# A minibinder against a RidA family protein

The target is a RidA family protein from Candidatus Lokiarchaeota archaeon.

Target sequence: MKEVINPGTPVAGPYSPGIKIGKNIYISGQGWAEESSDISKQTYQTLNNIKKIINSAGGKVSHIVATTVYLKNIEDFDKMNSTYQRFFEDNGVTKGFPARSTVEVSNLPKAAMLIEIDATAILKQ

Starting minibinder sequence: DEEFEDDEDLEEARENILEEEDELYEDGDLEDDYFKKVVLGKDKDGNIYRYFGYEDDFDPEESVEELENEYGVYNLRILEYLPDERRLRRIR

Folding the sequences together gives this model.
Amino acid sequence: MKEVINPGTPVAGPYSPGIKIGKNIYISGQGWAEESSDISKQTYQTLNNIKKIINSAGGKVSHIVATTVYLKNIEDFDKMNSTYQRFFEDNGVTKGFPARSTVEVSNLPKAAMLIEIDATAILKQ
Amino acid sequence: DEEFEDDEDLEEARENILEEEDELYEDGDLEDDYFKKVVLGKDKDGNIYRYFGYEDDFDPEESVEELENEYGVYNLRILEYLPDERRLRRIR
Repeated sequence: MKEVINPGTPVAGPYSPGIKIGKNIYISGQGWAEESSDISKQTYQTLNNIKKIINSAGGKVSHIVATTVYLKNIEDFDKMNSTYQRFFEDNGVTKGFPARSTVEVSNLPKAAMLIEIDATAILKQ
Repeated sequence: DEEFEDDEDLEEARENILEEEDELYEDGDLEDDYFKKVVLGKDKDGNIYRYFGYEDDFDPEESVEELENEYGVYNLRILEYLPDERRLRRIR
């Protein structure tokens, strides 16, 4: 059974915020395009947007098993990484972090975006 | 009550939502402001639509209208989780 998961916000394009199939949750790439926001702000808010989608699917942050991090500038890696760790710790994950890839990309969908993150989560049972 | 008795997939989705909410509530992970109501329905291709939102940002009647008119979703219900009774209540 395929479920379209939406945390109650409009979607401007041909994609779903999340797709749930059984215990598996696939989360579309999220971002935070606030003008003048720095990489630390955008990383945290992007992960919080992912959390909202997971919560709407009946899950929590500890169910995230994989992420892909897309950086506009690879020099942001250390600040992104510190904020990423803090987000997971704030949500009760202090070990067993998700599998992850981090890459630099030529562009992101909005001019103010410094980062985009997608994720996959698996509910227990 | 007879929620989705004629639709096995929607009834399964409803039961899954109930189990998920009970589990989150028991674990202390469910935030009071986060989950208030869920809109649940099905399109002609068998996709199940589950819409939740934060209370301030979520209008379930608006979501019902959008899903019905733009996505062709039918058999739409608005459900509310009642933690004291451990059940989903249909409110539309």

All structures here are computer models of the binder with its target, and all binding outcomes are predictions drawn from them, not measurements.

## 1. Glu20→Lys

The first mutant reversed the charge of Glu20, in the binder's first helix. This glutamate formed a salt bridge with the target's Lys20 and lay against its Gly58.

The mutation was predicted to diminish binding sharply, and the model could not place the binder with confidence. A lysine would probably be repelled by the very side chain that had attracted the glutamate. The starting design remained the running best.

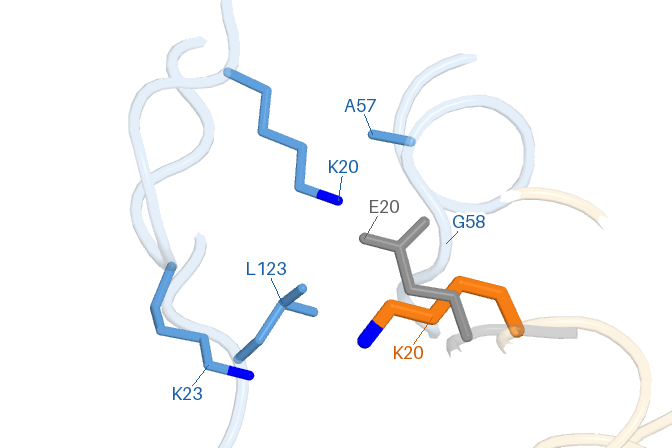
Glu20→Lys near target Lys20, Gly58 and Leu123, with the old side chain in gray, the new one in orange and the target's residues in blue. Throughout, dashed lines are the polar contacts of just the one model drawn; the description keeps to bonds found in a majority of the models.

## 2. Glu20→Met

Next, the same glutamate, the partner of target Lys20, was replaced with a flexible, uncharged methionine.

This mutant scored far below the running best and gave no reliable binding geometry. Methionine brings no repelling charge, so simply losing the salt bridge seemed enough to do the harm.

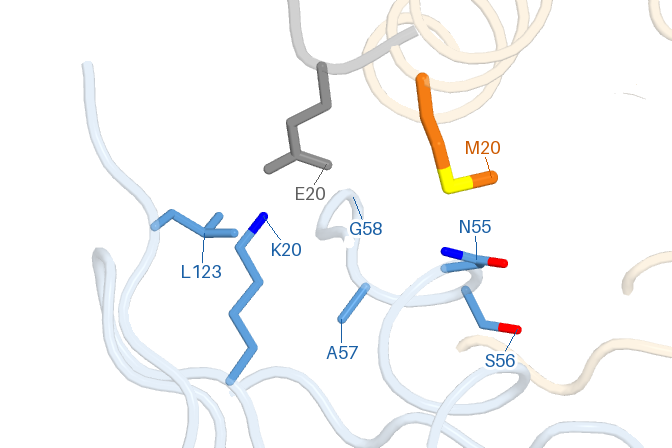
Glu20→Met beside target Lys20, Ala57 and Gly58.

## 3. Glu20→Tyr

Tyrosine offered an aromatic ring and a hydroxyl in place of the carboxylate that met target Lys20 beside Gly58.

The change was computed to be highly unfavorable, and the binder's position was again uncertain. With basic, hydrophobic and aromatic replacements all faring poorly, the simplest reading was that this spot needed a negative charge. Glu20 stayed.

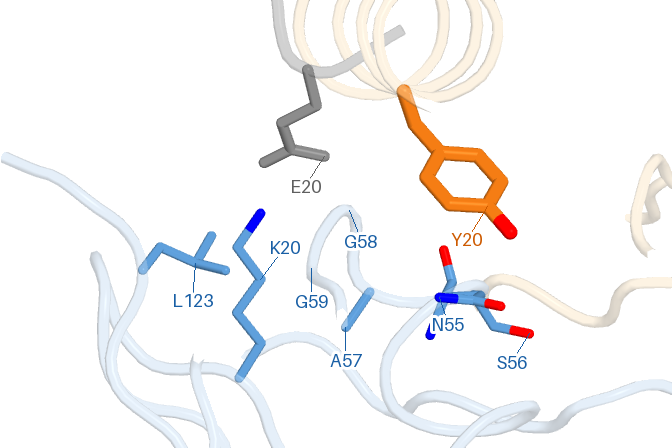
Glu20→Tyr with target Lys20, Asn55, Gly58 and Leu123.

## 4. Glu21→Gln/Tyr54→Phe

Binder Glu21, in the first helix, had no persistent contact with the target. Tyr54, in the loop after the binder's second strand, rested on Lys52 of a target helix.

The double mutant scored above the starting design and became the running best. Gln21 still made no lasting contact, while Phe54 kept target Lys52 and added Pro7. Binder Phe52 also reached Pro7, and Leu24 reached target Asn55. In exchange, binder Glu12 and Ala13 slipped off target Met1, and Arg50 lost a hydrogen bond to the backbone of target Ala57. Removing the hydroxyl may have helped the ring settle against the nonpolar proline, though a contribution from Gln21 could not be excluded.

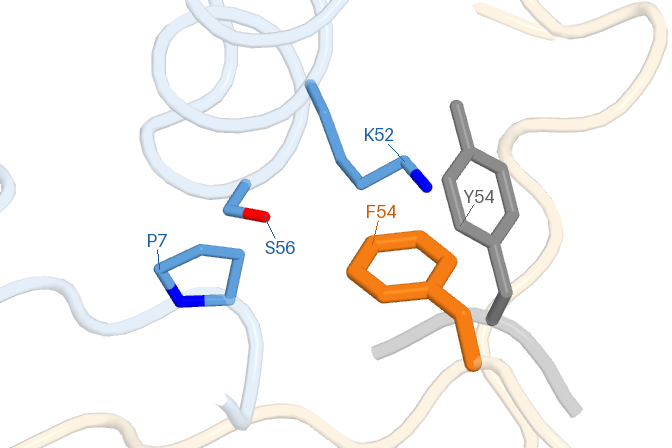
Tyr54→Phe among target Pro7, Lys52 and Ser56.

## 5. Tyr51→Trp/Phe54→Tyr

This mutant enlarged Tyr51, a second-strand residue lying on target Asn6, and returned the hydroxyl to Phe54, which touched target Pro7 and Lys52.

Together the mutations were predicted to diminish binding, and they were not kept. Trp51 still lay on Asn6. Tyr54 held on to Pro7 and hydrogen-bonded to target Ser56 but left Lys52, while binder Leu24 picked up target Lys60. The new hydrogen bond may not have repaid the cost of taking a hydroxyl out of water, but the two mutations were not separated.

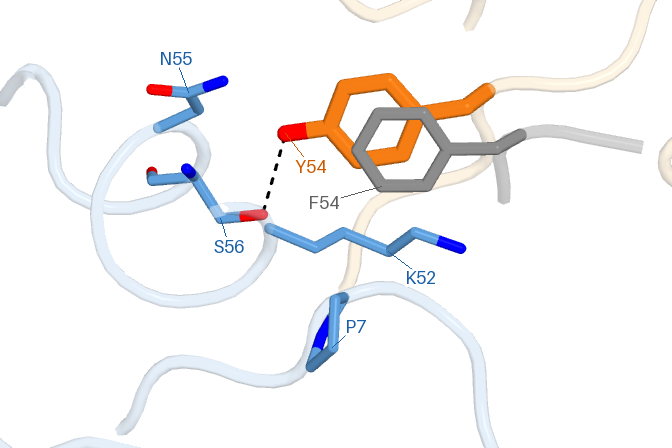
Phe54→Tyr with target Pro7, Lys52, Asn55 and Ser56.

## 6. Arg50→Lys/Phe52→Tyr

Both positions lay in the binder's second strand, which paired with the target's N-terminal strand. Arg50 made backbone hydrogen bonds with target Val4 and Asn6, formed a salt bridge with Glu3, packed against Ile5 and now hydrogen-bonded to the Ser56 backbone, all while close to the like charge of Lys20. Phe52 continued the backbone pairing at target Asn6 and Gly8 and touched Pro7 and Ser56.

The mutant scored far below the running best. Lys50 preserved the pairing, the salt bridge and the Ile5 contact, but not the bond to the Ser56 backbone, which now bonded to Tyr52. Binder Leu24 lost target Gly58, and Phe54 lost target Lys52. Lysine may be unable to bridge Glu3 and Ser56 as arginine's broad guanidinium group can, although the added hydroxyl at 52 could equally have disturbed the fit.

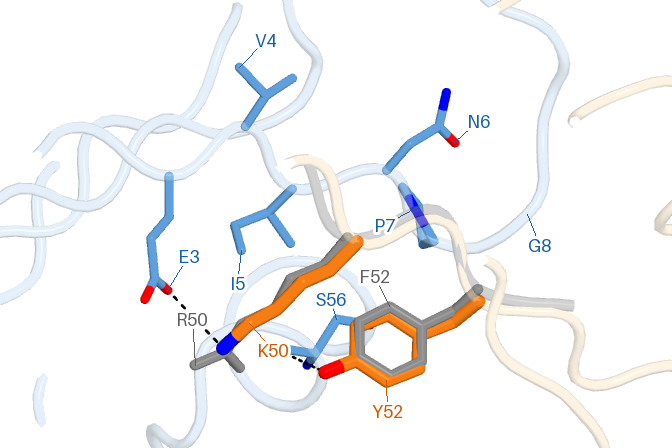
Arg50→Lys/Phe52→Tyr along target residues Glu3 to Gly8, with Ser56 nearby.

## 7. Tyr51→Arg/Glu66→Arg

Arginines replaced binder Tyr51, which rested on target Asn6, and Glu66, a third-helix residue that only grazed target Val11.

The pair was computed to be unfavorable and was dropped. The binder docked differently, with Arg51 against target Asn55 and Ser56 and near the positive charge of Lys52, and with Arg66 making no stable contact. Losing the ring on Asn6 may have contributed, as may adding positive charge opposite a lysine-rich surface.

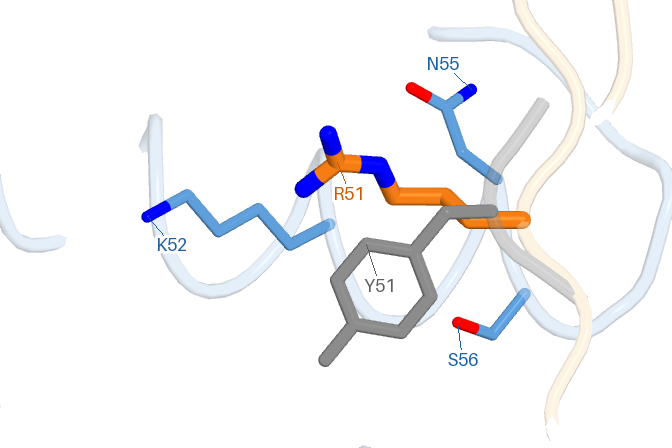
Tyr51→Arg near target Lys52, Asn55 and Ser56, with the old binder superimposed on the new pose.

## 8. Gly28→Phe

Binder Gly28 sat in the short loop between the first two helices and had no consistent contact with the target. Its neighbors Asp27 and Asp29 both formed salt bridges with target Lys60.

Phenylalanine here was predicted to be severely damaging, and no dependable complex emerged. No lost contact accounted for this. Glycine may permit a turn that other residues make poorly, or the ring may have had no room beside the target.

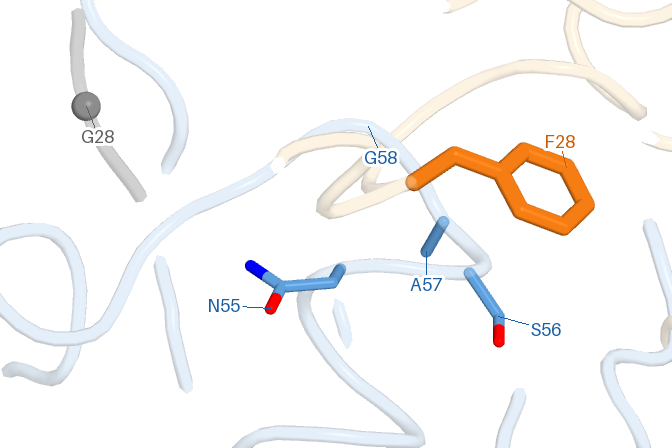
Gly28→Phe, with the mutant superimposed on the earlier design's pose, beside target Asn55 to Gly58.

## 9. Asn47→Val

Asn47, toward the start of the binder's second strand, leaned on target Lys2.

Valine was predicted to boost binding, and this mutant became the running best. It touched the same lysine, so the contacts did not explain the gain. A plausible reason is that beta-branched valine favors strand geometry much more than asparagine does, and it may also suit the aliphatic stem of the lysine.

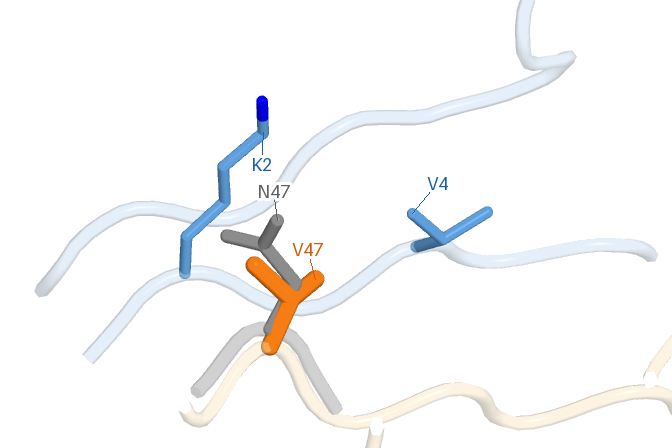
Asn47→Val next to target Lys2 and Val4.

## 10. Phe52→Val

Farther along that strand, valine replaced binder Phe52, whose backbone bonded to target Asn6 and Gly8 and which packed against Pro7 and Ser56.

The mutation was computed to be favorable and was carried forward. Val52 kept the Asn6 bond and the Ser56 contact, but in this model it lacked the Gly8 bond and no longer touched Pro7. Binder Phe54 gained target Asn55 and Ser56, Glu12 returned to Met1, and Leu24 left Asn55. The smaller side chain may have made room for Phe54 to settle against the target helix.

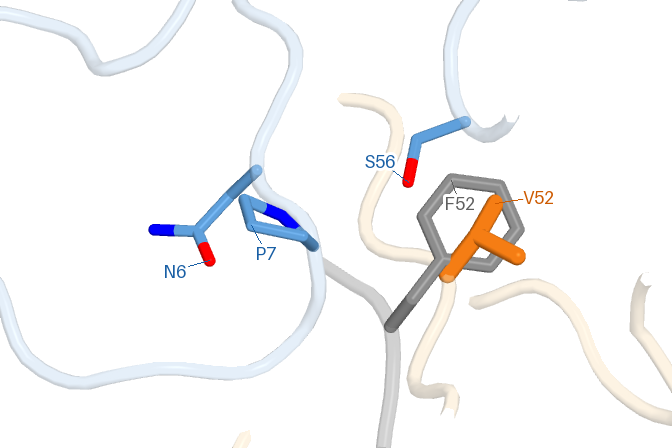
Phe52→Val with target Asn6, Pro7 and Ser56.

## 11. Ala13→Leu/Arg50→Tyr

This mutant enlarged Ala13, a first-helix residue that just brushed target Met1, and put tyrosine in place of Arg50, the link to target Glu3 and the Ser56 backbone.

It fell far below the running best, with no trustworthy placement of the binder. Tyrosine cannot form the salt bridge to Glu3, which made it a likely cause, but crowding by Leu13 was also possible.

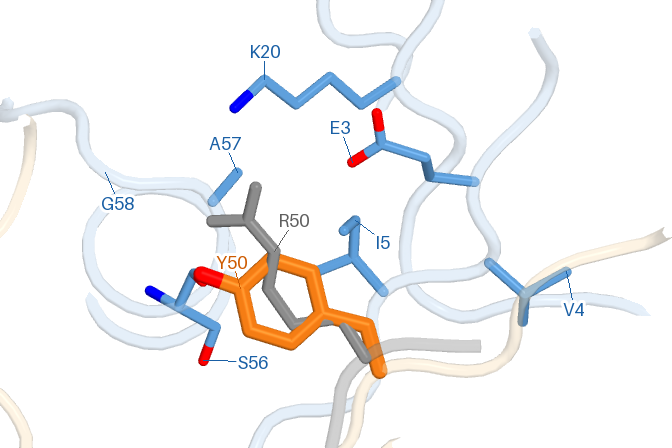
Arg50→Tyr amid target Glu3, Ile5, Lys20 and Ser56.

## 12. Glu12→Tyr/Arg50→Tyr

The same replacement of Arg50 was now combined with a tyrosine at binder Glu12, which lay against target Met1.

The combination was predicted to weaken binding greatly, and again the model found no convincing arrangement. Two different partner mutations giving the same result pointed toward the shared loss of Arg50, although Tyr50 was never tried alone.

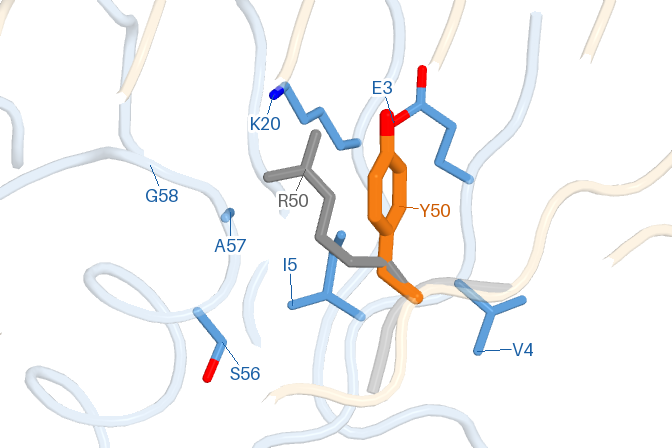
Arg50→Tyr, from the mutant that also carried Glu12→Tyr, with target Glu3, Ile5, Lys20 and Ser56.

## 13. Glu20→Lys/Tyr51→Trp

Here the charge reversal at binder Glu20, which paired with target Lys20 and touched Gly58, was joined to a tryptophan at Tyr51, over target Asn6.

The mutant scored far below the running best, though this time the complex could be examined. The binder's new lysine still touched Gly58 but made no salt bridge, and Trp51 covered target Val4 as well as Asn6. Binder Asp9 replaced Glu12 on target Met1, Arg50 gained target Ala57, and Phe58 left target Gly8. Given the single mutants at position 20, the missing salt bridge was the likeliest cause.

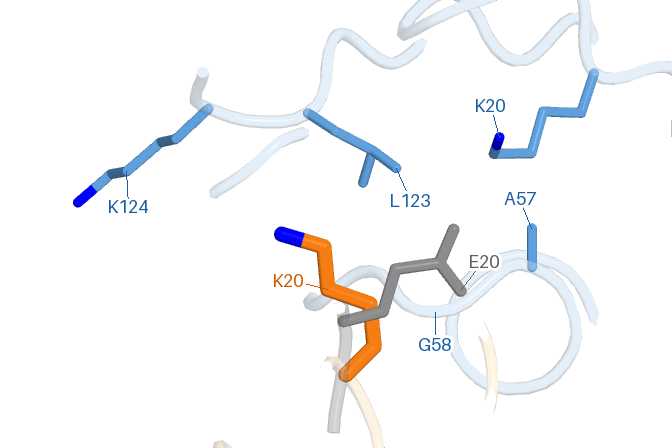
Glu20→Lys with target Lys20, Gly58, Leu123 and Lys124.

## 14. Arg50→Gln

Glutamine, polar but neutral, was the only change in this mutant. The arginine it replaced engaged target Glu3, Ile5 and the Ser56 backbone while sitting near Lys20.

On its own, this mutation was predicted to be strongly damaging. Gln50 retained the strand pairing, the Ile5 contact and the Ser56 hydrogen bond, and binder Asp9 took over from Glu12 at target Met1. The salt bridge to Glu3 was gone, however, and its value apparently outweighed any relief from removing a positive charge near target Lys20. Since the lysine mutant had kept the bridge but lost the Ser56 bond, arginine's merit may lie in supplying both.

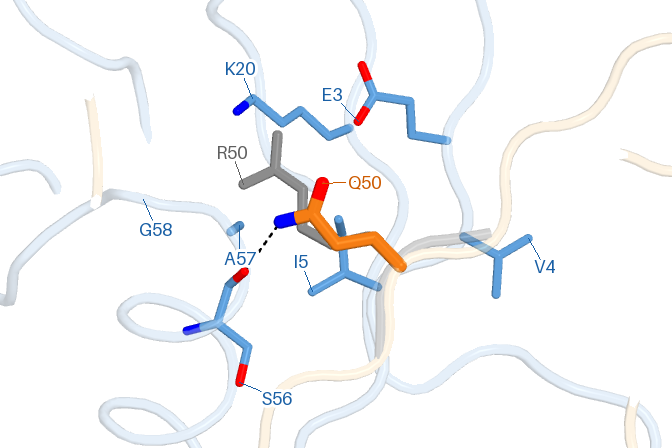
Arg50→Gln among target Glu3, Ile5, Lys20 and Ser56.

## 15. Asp33→Gly/Tyr51→Trp

Binder Asp33, in the second helix, made no sustained contact with the target. It became glycine, while Tyr51, on target Asn6, once more became tryptophan.

This pair was predicted to be advantageous and became the running best. Gly33 did not engage the target and Trp51 lay on Asn6 as the tyrosine had, but binder Asp32 formed a new salt bridge with target Lys51. Glycine may have loosened the local backbone enough for its neighbor to reach that lysine. Neither mutation could be credited alone, though Trp51 was evidently compatible with the interface, which cast more suspicion on its partners in mutants 5 and 13.

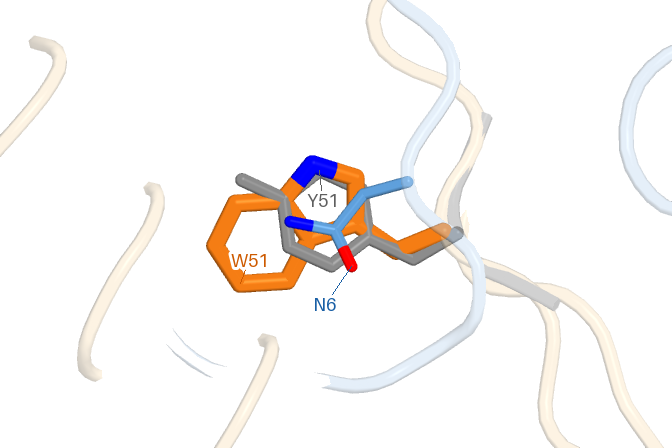
Tyr51→Trp against target Asn6.

## 16. Arg50→Ile/Val52→Phe

Isoleucine replaced Arg50, with its ties to target Glu3 and Ser56. Phenylalanine returned in place of Val52, which touched target Ser56 and, in the running best, bonded to the backbone of both Asn6 and Gly8.

The result was computed to be very unfavorable, and the binder could not be positioned reliably. Isoleucine suits a strand but cannot make arginine's polar side-chain contacts, and Phe52 undid an earlier gain, so both probably contributed.

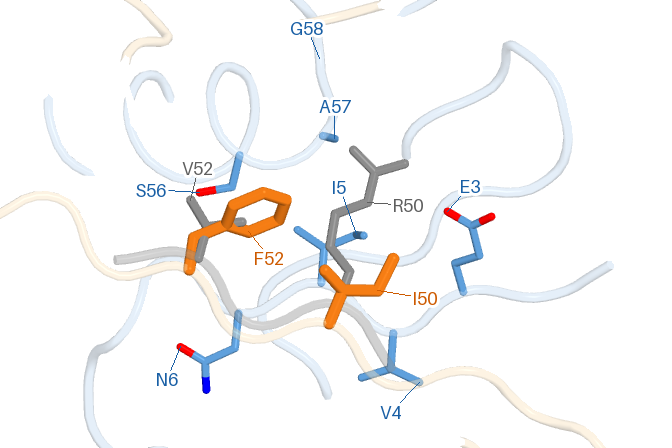
Arg50→Ile/Val52→Phe facing target Glu3 to Asn6 and Ser56 to Gly58.

## 17. Arg50→Ile/Phe54→Tyr

Isoleucine again replaced the arginine that bridged to target Glu3, now alongside a tyrosine at Phe54, which lay on target Pro7, Asn55 and Ser56.

The mutant scored far below the running best and was not kept. Ile50 maintained the strand pairing and packed against Glu3 and Ile5, without the salt bridge or the Ser56 bond. Tyr54 stayed on Pro7 and hydrogen-bonded to Ser56 and to the backbone of target Lys52 and Ser56. Binder Asp9 replaced Glu12 and Ala13 on target Met1. The added hydrogen bonds apparently could not make up for losing Arg50, and the tyrosine may have carried a cost of its own.

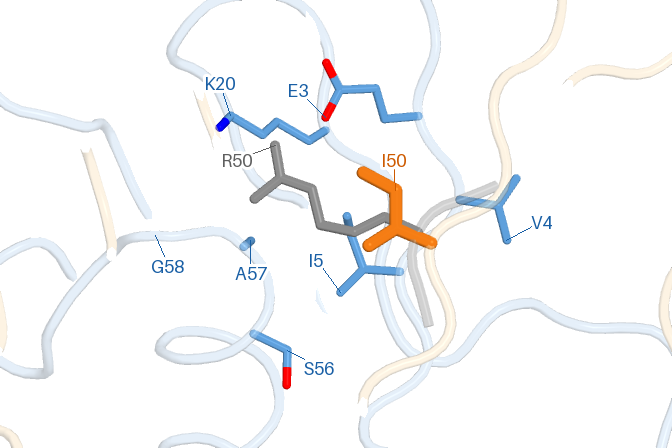
Arg50→Ile with target Glu3, Ile5, Lys20 and Ser56.

## The final design and what the target favors

Mutant 15 was the best overall. It carried Glu21→Gln/Asp33→Gly/Asn47→Val/Tyr51→Trp/Phe52→Val/Tyr54→Phe, scored far above the starting design and had a confidently predicted interface.

Final sequence: DEEFEDDEDLEEARENILEEQDELYEDGDLEDGYFKKVVLGKDKDGVIYRWVGFEDDFDPEESVEELENEYGVYNLRILEYLPDERRLRRIR

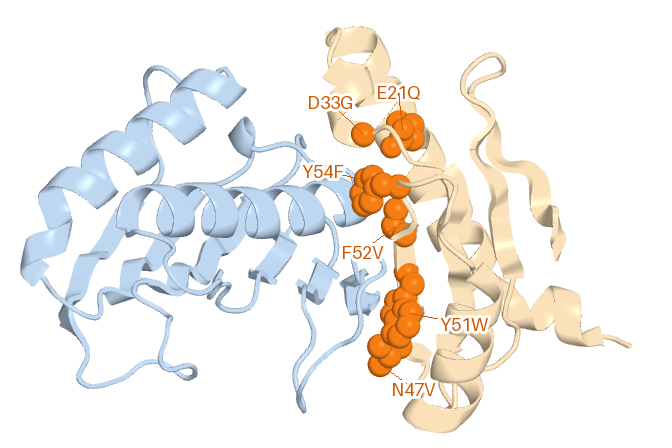
The final complex, with the target in pale blue, the binder in pale orange and the side chains that differ from the start as orange spheres.

The predictions favored a binder strand paired with the target's N-terminal strand, with the backbones of Ile48, Arg50 and Val52 bonding along target Lys2, Val4, Asn6 and Gly8. Position 50 called for arginine, which reached both target Glu3 and the Ser56 backbone. Valine was preferred at 47 and 52, and either tyrosine or tryptophan could cover target Asn6 from 51. Phenylalanine appeared best at 54, against target Pro7, Asn55 and Ser56, though it was never tested in isolation.

Beside that strand, the models favored acidic side chains facing the target's lysines. Binder Glu20 paired with Lys20, Asp27 with Lys60 and Lys124, Asp29 with Lys60, and Asp32 with Lys51. Of these, only Glu20 was mutated, and every replacement carried a large predicted penalty.

Above all, the predictions argued against giving up Glu20 or Arg50, or putting a bulky ring at Gly28. Less directly, they disfavored tyrosine at 52 or 54 and arginines at 51 and 66, all of which were introduced only in double mutants.